# Shaping an antibody Fv against a DUF1918 protein

The target is a DUF1918 domain-containing protein from Pseudonocardiaceae: MASRTYRVTDAAGREVRAGDQVTSFRGEPATFLRVTRGTEYNGTARVLVRWQDGWEHDYYDRVFDLTVETVTDGGTTPTG

The starting binder is an antibody Fv: VH: EVQLQQSGAELVKPGASVKISCKASGYSFTDSYMNWVKQSRGKSLEWIGYIIADNGNTNYNQRFKGKATLTVDKSSSTAYIQLNSLTSEDSAVYYCARNDIYAEEDLIYWGQGTSVTVSS VL: DIVMTQTTSSLSASLGDRVTISCRASQDILGALNWYQQKPDGTVKLLLYYASNLKSGVPSRFSGSGSGTDYSLTISNLEPEDIATYYCQQDAASPETFGGGTKLEIK

Here is the predicted structure of the unmutated complex.
């Protein structure tokens, strides 16, 4: 498995890290945990979050108005 | 090849409990989470909850808290759902469904379903 | 909860036909919509995810489209193995709700 690093940013361009609060497109707060799939596999990205009631599930990055970019060790980030 | 084999059909009386198994093969059991889905006749599919195979952590759809209990046995690669205090509204087909939590091809595999019939 | 509505509960078509199955969400789901196929024996498979992306191994005669609240699944060149019930599911908000299903029959 290749080592992969992701950079996650919110709509304001601020970096989002594990443990940070994010807000769903419906205004629901959640805790960002990690990227589950970057765009390199099928052009879509998904992030894992924990809801306030403890429910953990992954969703597309756009559900939380996030942008996921792949940063690979030893190389430049692929862009379209 | 990923396979999920569920236990057989159950005919039970109201007030009883039932435990359905879902045995996984063809993948690393601990690299996934197991979802459970209910399908009642004349109604759509409902997501019950999931269990993380590695650590046994569970999350439930609020509608099923107190009704369903999810567990895993890592040594046999088997997930379980226990349904308590059964009523006729619990009669349904119950599916297990696997989802990967890592950034690889996102494949969802479903078990064959287990019919539960609650009759007086 | 986001309500997913498939207004057509059953639909009949001939081999080789092109059929379209509709799904409507009660609010915007940002394209986060999956399509599942349930065969008559009860087996369920994911066909499409994120509205229009084909799951690996699914024939290209299946396609999906839509955005916002309105989505559709299209099956071209209908084949006998396509006899099934088709469900949409939103994947934008918890709980991840399903449509009521559209049963496809081939005459």
């Amino acid at each position: 498995m290749a080592s992969r690093t992701y950079r996650v940013t919110d709509a304001a361009g601020r970096e989002v890290r594990a443990g940070d609060q994010v807000t769903s497109f419906r205004g629901e707060p959640a805790t960002f945990l990690r990227v589950t799939r970057g765009t390199e596999y099928n052009g879509t990205a998904r992030v894992l979050v924990r809801w306030q009631d403890g429910w953990e599930h992954d969703y597309y990055d756009r559900v939380f108005d996030l942008t996921v970019e792949t940063v690979t060790d030893g190389g430049t980030t692929p862009t379209g | 090849e990923v396979q999920l084999q569920q236990s057989g059909a159950e005919l039970v009386k109201p007030g009883a409990s039932v435990k359905i198994s879902c045995k996984a093969s063809g993948y690393s059991f601990t690299d996934s989470y197991m979802n459970w889905v209910k399908q009642s006749r004349g109604k759509s599919l409902e997501w019950i909850g999931y269990i993380i195979a590695d650590n046994g952590n569970t999350n439930y759809n609020q509608r099923f808290k107190g009704k369903a209990t999810l567990t895993v046995d890592k040594s046999s690669s088997t997930a379980y759902i226990q349904l308590n205090s059964l009523t006729s509204e619990d009669s349904a087909v119950y599916y297990c469904a696997r989802n990967d939590i890592y950034a690889e091809e996102d494949l969802i595999y479903w078990g064959q379903g287990t019919s539960v019939t609650v009759s007086s | 909860d986001i309500v997913m509505t498939q207004t057509t509960s059953s639909l009949s078509a001939s081999l080789g036909d092109r059929v379209t199955i509709s799904c409507r969400a009660s609010q915007d789901i940002l394209g986060a919509l999956n399509w599942y196929q349930q065969k008559p024996d009860g087996t369920v498979k994911l066909l499409l995810y994120y509205a229009s992306n084909l799951k690996s191994g699914v024939p290209s005669r299946f396609s999906g489209s839509g955005s916002g609240t309105d989505y559709s699944l299209t099956i071209s060149n209908l084949e006998p193995e396509d006899i099934a019930t088709y469900y949409c599911q939103q994947d934008a908000a918890s709980p991840e709700t399903f449509g009521g299903g559209t049963k496809l029959e081939i005459k």

Binder residues carry H: for the heavy chain or L: for the light chain, and target residues have no prefix. Numbering is sequential along each chain, not by an antibody scheme. All structures and outcomes come from computation rather than experiment.

The site spans strands bearing R37, R46 and the stretch from W55 to Y60, loops bearing F25, R26, N42 and T44, and the helical residues R62 and V63. Each design is compared with its parent, the best design so far.

## 1. L:Y50->W/L:A92->M

L:Y50 in CDR-L2 rests against T44 and Y60, and L:A92 in CDR-L3 against F25. Is enlarging both an upgrade?

No, it is predicted to be a large downgrade, and the parent stays. No reliable pose emerges. The larger side chains may crowd snug contacts, though neither can be blamed separately.

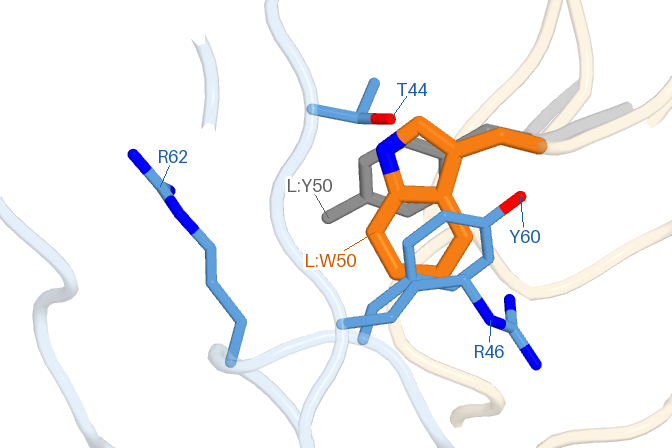
L:Y50->W is laid onto the parent's pose near T44, R46, Y60 and R62, with the old side chain gray, the new one orange and target residues blue. Dashes in these pictures mark polar contacts in a single prediction; only those that persist from model to model count as bonds in the text.

## 2. H:N59->D/L:A92->R

H:N59 in CDR-H2 lies against W55, while L:A92 touches F25. Is putting a charge at each position likely to hurt the interaction?

Yes, it is expected to hurt badly, so both mutations are dropped. The model cannot place this binder with confidence. Burying charge against these aromatic rings may be costly, or the arginine may simply not fit.

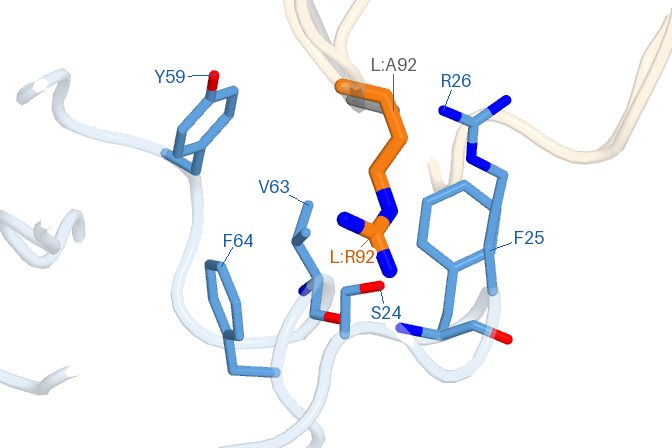
L:A92->R is overlaid on the parent's pose near F25, R26, Y59 and V63.

## 3. H:N59->T

What is the consequence for binding if H:N59, beside W55, becomes a neutral, branched threonine?

Predicted binding is essentially unaltered, and the parent stays. The threonine hydrogen-bonds to the E56 backbone and touches H57, while H:Y50 and H:Y60 gain contacts along the same strand. However, L:I2 and L:A93 leave R26, and L:E96 loses its hydrogen bond to Y59. The gains and losses plausibly cancel.

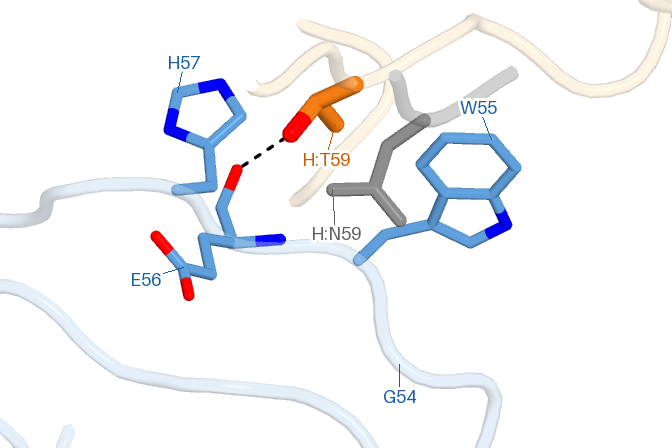
H:N59->T is shown with G54, W55, E56 and H57.

## 4. H:Y33->R/L:A93->W

H:Y33 in CDR-H1 has no consistent target contact, and L:A93 in CDR-L3 sits against R26. With arginine and tryptophan in their places, does the design retain, exceed or fall short of the parent's binding?

It is predicted to fall short and is set aside. With no dependable pose, contacts cannot explain why. Added positive charge may suit this arginine-rich site poorly, or the tryptophan may lack room.

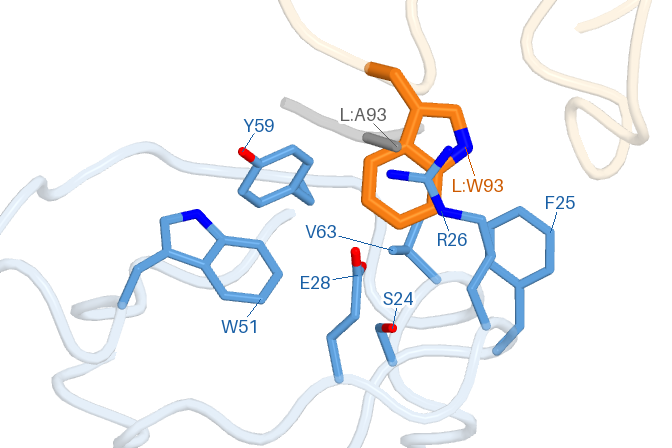
L:A93->W is shown with F25, R26, E28, W51 and Y59.

## 5. H:N99->K/L:N53->K

H:N99 in CDR-H3 makes no lasting contact, and L:N53 in CDR-L2 only grazes T44. Is changing both to lysine harmful or helpful?

Helpful, according to the prediction, and this design becomes the parent. H:K99 forms a salt bridge with D58, although it also approaches the like-charged R46. L:K53 settles against T44. Lysine's reach probably closes gaps that asparagine leaves open, but the credit belongs to the pair.

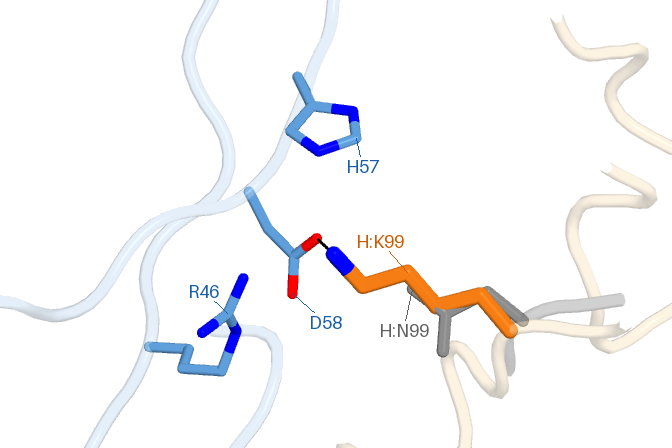
H:N99->K is shown with R46, H57 and D58.

## 6. H:Y102->D

H:Y102 in CDR-H3 only brushes M1 and T36. How does a design with aspartate here fare against the target?

It fares better in the model and becomes the parent. H:D102 forms a salt bridge with R34, so a loosely engaged ring apparently gives way to a well-matched charge. Elsewhere, H:Y33 now lies against H57 and hydrogen-bonds to the side chain and backbone of D58, while L:Q27 loses its hydrogen bond to R26.

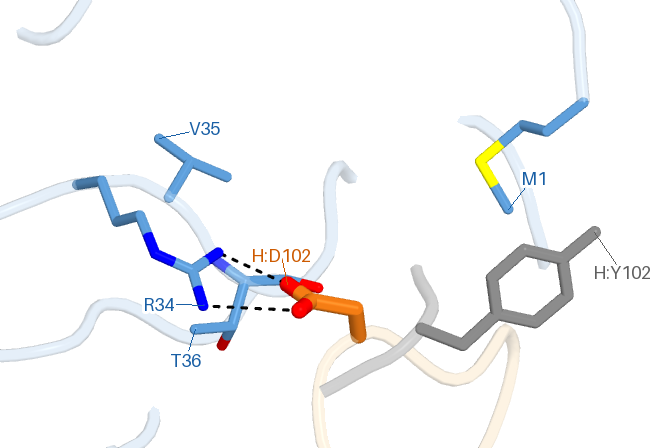
H:Y102->D is shown with M1, R34, V35 and T36.

## 7. H:A103->G/L:A32->S

H:A103 in CDR-H3 lightly touches T36 and R37, and L:A32 in CDR-L1 rests on Y60. Is replacing them with glycine and serine an upgrade?

No, the prediction is a large downgrade, and the parent stays. H:G103 still grazes R37 and L:S32 still meets Y60, but H:Y33 loses its hold on H57 and D58. A looser loop or a new hydroxyl beside Y60 could shift how the binder sits.

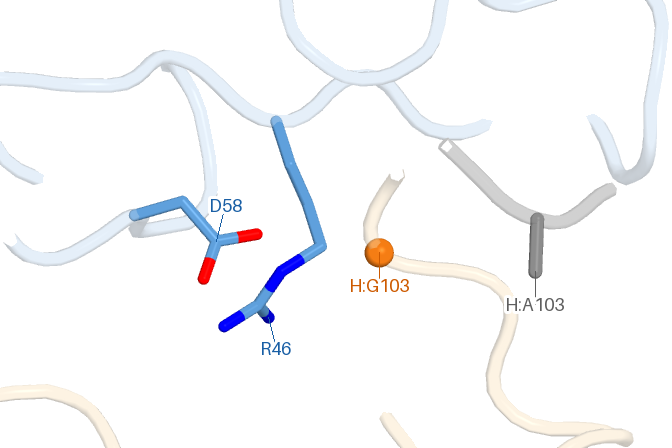
H:A103->G is shown with R46 and D58, with the parent laid onto the new pose.

## 8. H:A103->G/L:A93->S

The same glycine, near T36 and R37, now accompanies serine in place of L:A93, which contacts F25 and R26. Is this pair likely to hurt the interaction?

Yes, it is predicted to hurt greatly and is not kept. L:S93 stays on F25 and hydrogen-bonds to R26, and other light-chain contacts appear, but H:D106 loses its hydrogen bond to Y60. The extra polar contacts may fail to offset a disturbed CDR-H3.

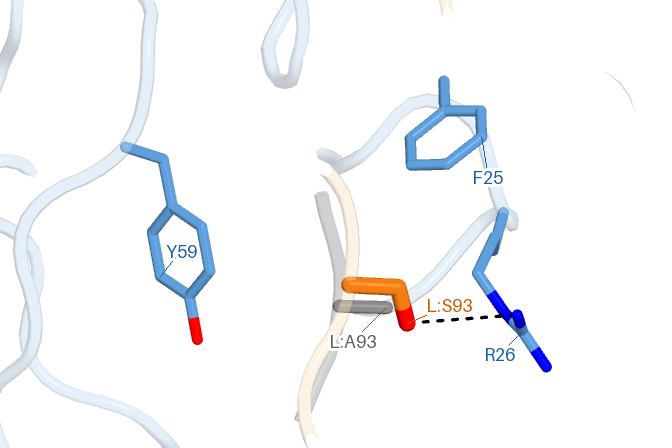
L:A93->S is shown with F25, R26 and Y59.

## 9. H:S28->T

H:S28 in CDR-H1 has no regular partner on the target. What happens to binding when it becomes threonine?

Computed binding is about the same, so the parent stays. The threonine does not engage the target either, and its extra methyl group is probably too distant to matter.

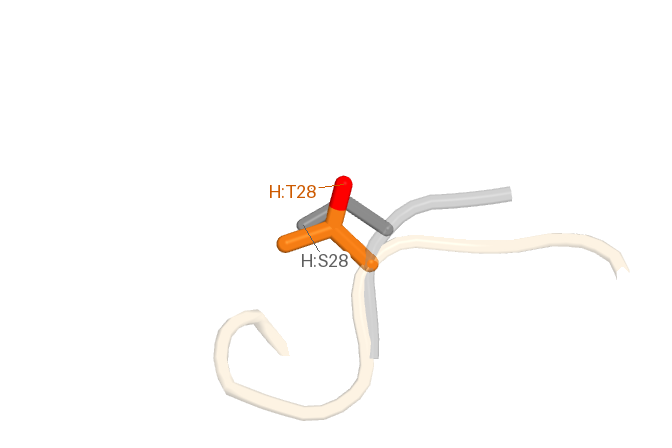
H:S28->T is shown with no target residue close enough to draw.

## 10. H:A103->G

Here the only mutation removes the methyl group of H:A103, which skims T36 and R37. Does the design retain, exceed or fall short of the parent's binding?

It falls short in the prediction, and alanine stays. Glycine faintly touches T36, R37 and Y41, but H:D106 loses its bonds to R46 and Y60, and L:A93 leaves F25. Alanine may therefore help by restraining the loop. The larger losses in designs 7 and 8 suggest that their serines add a cost, at least alongside glycine.

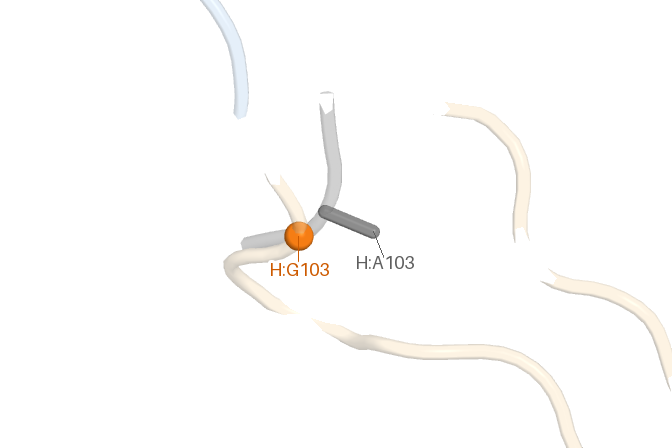
H:A103->G is shown with no target residue within drawing range.

## 11. H:A103->G/L:D91->E

L:D91 in CDR-L3 forms a salt bridge with R46. Is lengthening it to glutamate, together with the glycine near T36 and R37, harmful or helpful?

Harmful, the model suggests, and neither mutation is kept. L:E91 preserves the bridge, while L:S94 and L:E96 gain hydrogen bonds to Y59 and H57, respectively. The loss resembles that from glycine alone, making glycine the likelier cause.

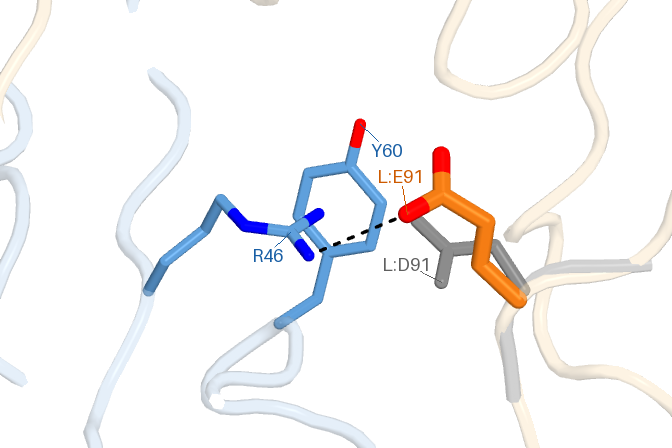
L:D91->E is shown in the double mutant with R46 and Y60.

## 12. L:D91->E

How does the design fare when L:D91, the partner of R46, becomes glutamate and nothing else changes?

It is predicted to fare about equally, so the parent stays. L:E91 keeps the salt bridge and also touches and hydrogen-bonds to Y60. Either acid seems to serve, and the added contacts may merely repay the cost of ordering a longer side chain.

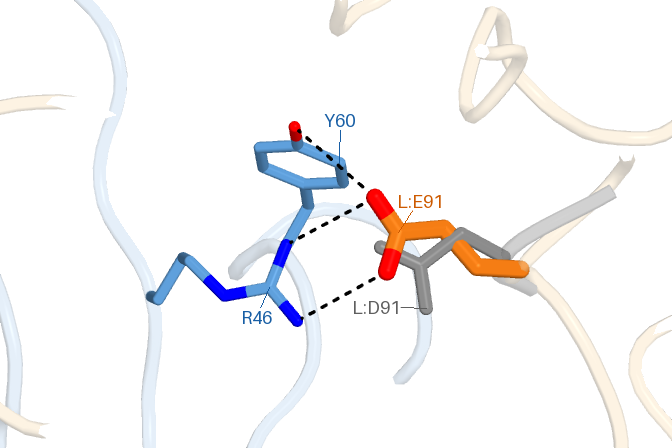
L:D91->E is shown as a single mutation with R46 and Y60.

## 13. H:L107->E

H:L107 in CDR-H3 makes no persistent contact with the target. Is glutamate here an upgrade?

No, it is more of a sidegrade in the prediction and is not adopted. The glutamate finds no partner. H:I101 gains contacts with T36 and D58, while H:Y33 loses a hydrogen bond to D58 and L:A93 leaves F25. Negative charge seems to offer little unless it reaches a positive one.

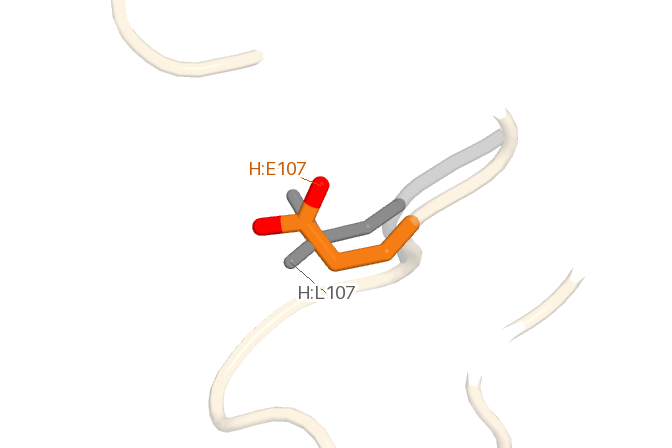
H:L107->E is shown with no target residue near enough to include.

## 14. H:D102->S

H:D102 pairs with R34. Is swapping it for a small, neutral serine likely to hurt the interaction?

Yes, it is expected to hurt, and aspartate stays. Serine loses the salt bridge and only brushes T36 and R37, although L:E96 gains a hydrogen bond to H57. Since both tyrosine and serine trail aspartate, charge probably matters more here than size.

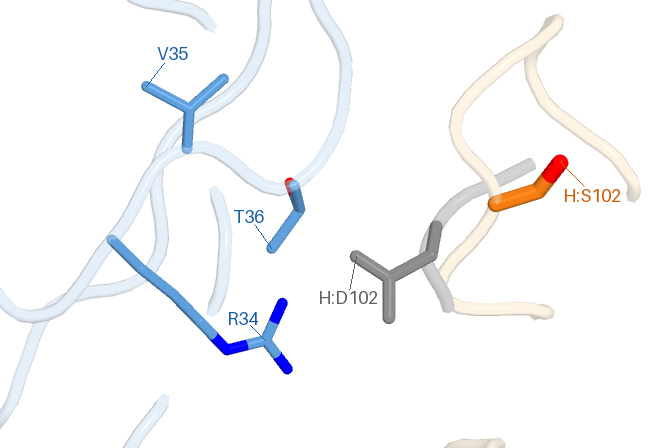
H:D102->S is shown with R34, V35 and T36.

## 15. H:D102->A/H:D106->F

In CDR-H3, H:D102 bridges to R34, while H:D106 bridges to R37 and R46 and hydrogen-bonds to Y60. What is the consequence of making both nonpolar?

Predicted binding is reduced, and the parent stays. H:A102 only grazes T36, and H:F106 leans on R46 without balancing its charge. H:Y33 also lets go of H57 and D58. New packing elsewhere on W55, R26 and H57 apparently cannot replace the lost bonds, though each mutation's share is unknown.

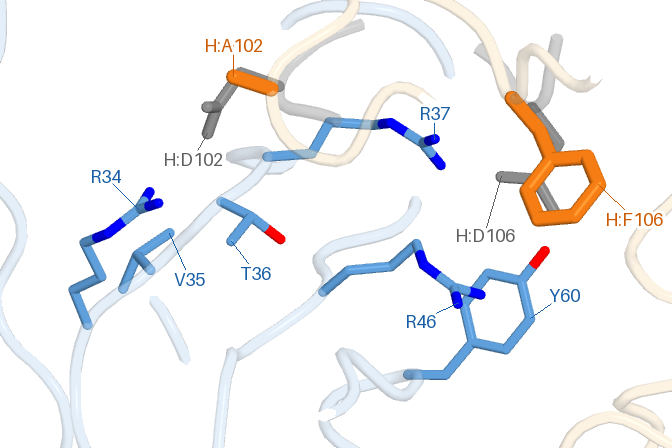
H:D102->A/H:D106->F is shown with R34, T36, R37, R46 and Y60.

## 16. L:E96->R

In the parent, L:E96 of CDR-L3 makes only glancing contact with H57 and Y59. With its charge reversed, does the design retain, exceed or fall short of the parent's binding?

It is computed to fall short, so glutamate stays. The arginine lies against H57 and hydrogen-bonds to it, but also comes close to R46. Hydrogen bonds from H:Y33 to D58 and from the L:L30 backbone to R62 disappear. Repulsion from R46 plausibly unsettles the interface.

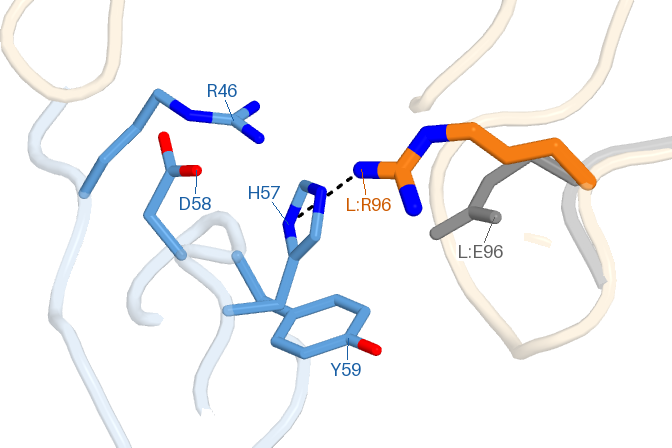
L:E96->R is shown with R46, H57, D58 and Y59.

## 17. L:Y49->M

The framework residue L:Y49 hydrogen-bonds to N42. Is methionine here harmful or helpful?

Very harmful, by the prediction, and tyrosine stays. Methionine lacks the hydroxyl and only skims N42 and Y60, while H:Y33 loses its contacts with H57 and D58. The rigid ring and its hydrogen bond may help seat the whole Fv.

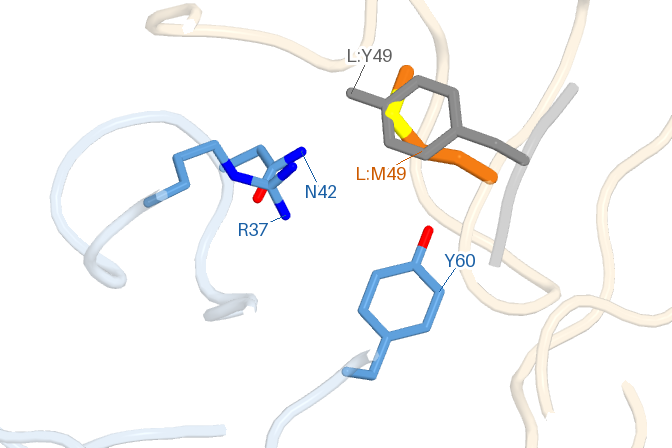
L:Y49->M is shown with R37, N42 and Y60.

## What this target wants

The best design overall is design 6: VH: EVQLQQSGAELVKPGASVKISCKASGYSFTDSYMNWVKQSRGKSLEWIGYIIADNGNTNYNQRFKGKATLTVDKSSSTAYIQLNSLTSEDSAVYYCARKDIDAEEDLIYWGQGTSVTVSS VL: DIVMTQTTSSLSASLGDRVTISCRASQDILGALNWYQQKPDGTVKLLLYYASKLKSGVPSRFSGSGSGTDYSLTISNLEPEDIATYYCQQDAASPETFGGGTKLEIK

It carries H:N99->K/H:Y102->D/L:N53->K and is predicted to bind far better than the start, with a confidently modelled interface.

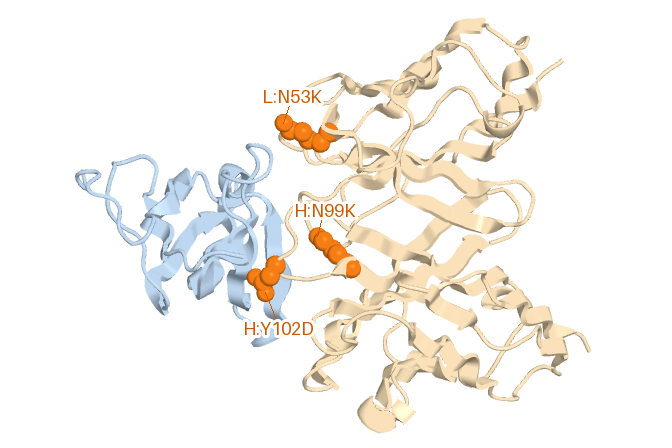
The final complex shows the target in pale blue and the binder in pale orange, with the side chains changed from the start as orange spheres.

The predictions favor acids that reach the target's strand arginines: H:D102 for R34, H:D106 for R37 and R46, and either aspartate or glutamate at L:91 for R46. They also favor the lysines at H:99 and L:53, tested only together. In the final model, L:K53 contacts T44 and the N42 backbone, whereas H:K99 remains near R46 and no longer shows its bridge to D58.

Around these charges, the favored interface uses tyrosines for packing and hydrogen bonding: H:Y33 and H:Y50 along W55 to D58, L:Y49 at N42, and L:Y50 at T44 and Y60. Nonpolar L:L30 covers F25, R62 and V63. Alanine remains the preferred choice at H:103 and, on evidence from paired mutations only, at L:32, L:92 and L:93.

The predictions argue against glycine at H:103, arginine at L:96, methionine at L:49, removing the CDR-H3 salt bridges and, more tentatively, adding bulk beside F25 and R26. The mutations tried at H:28 and H:107, which find no partner on the target, bring no expected gain.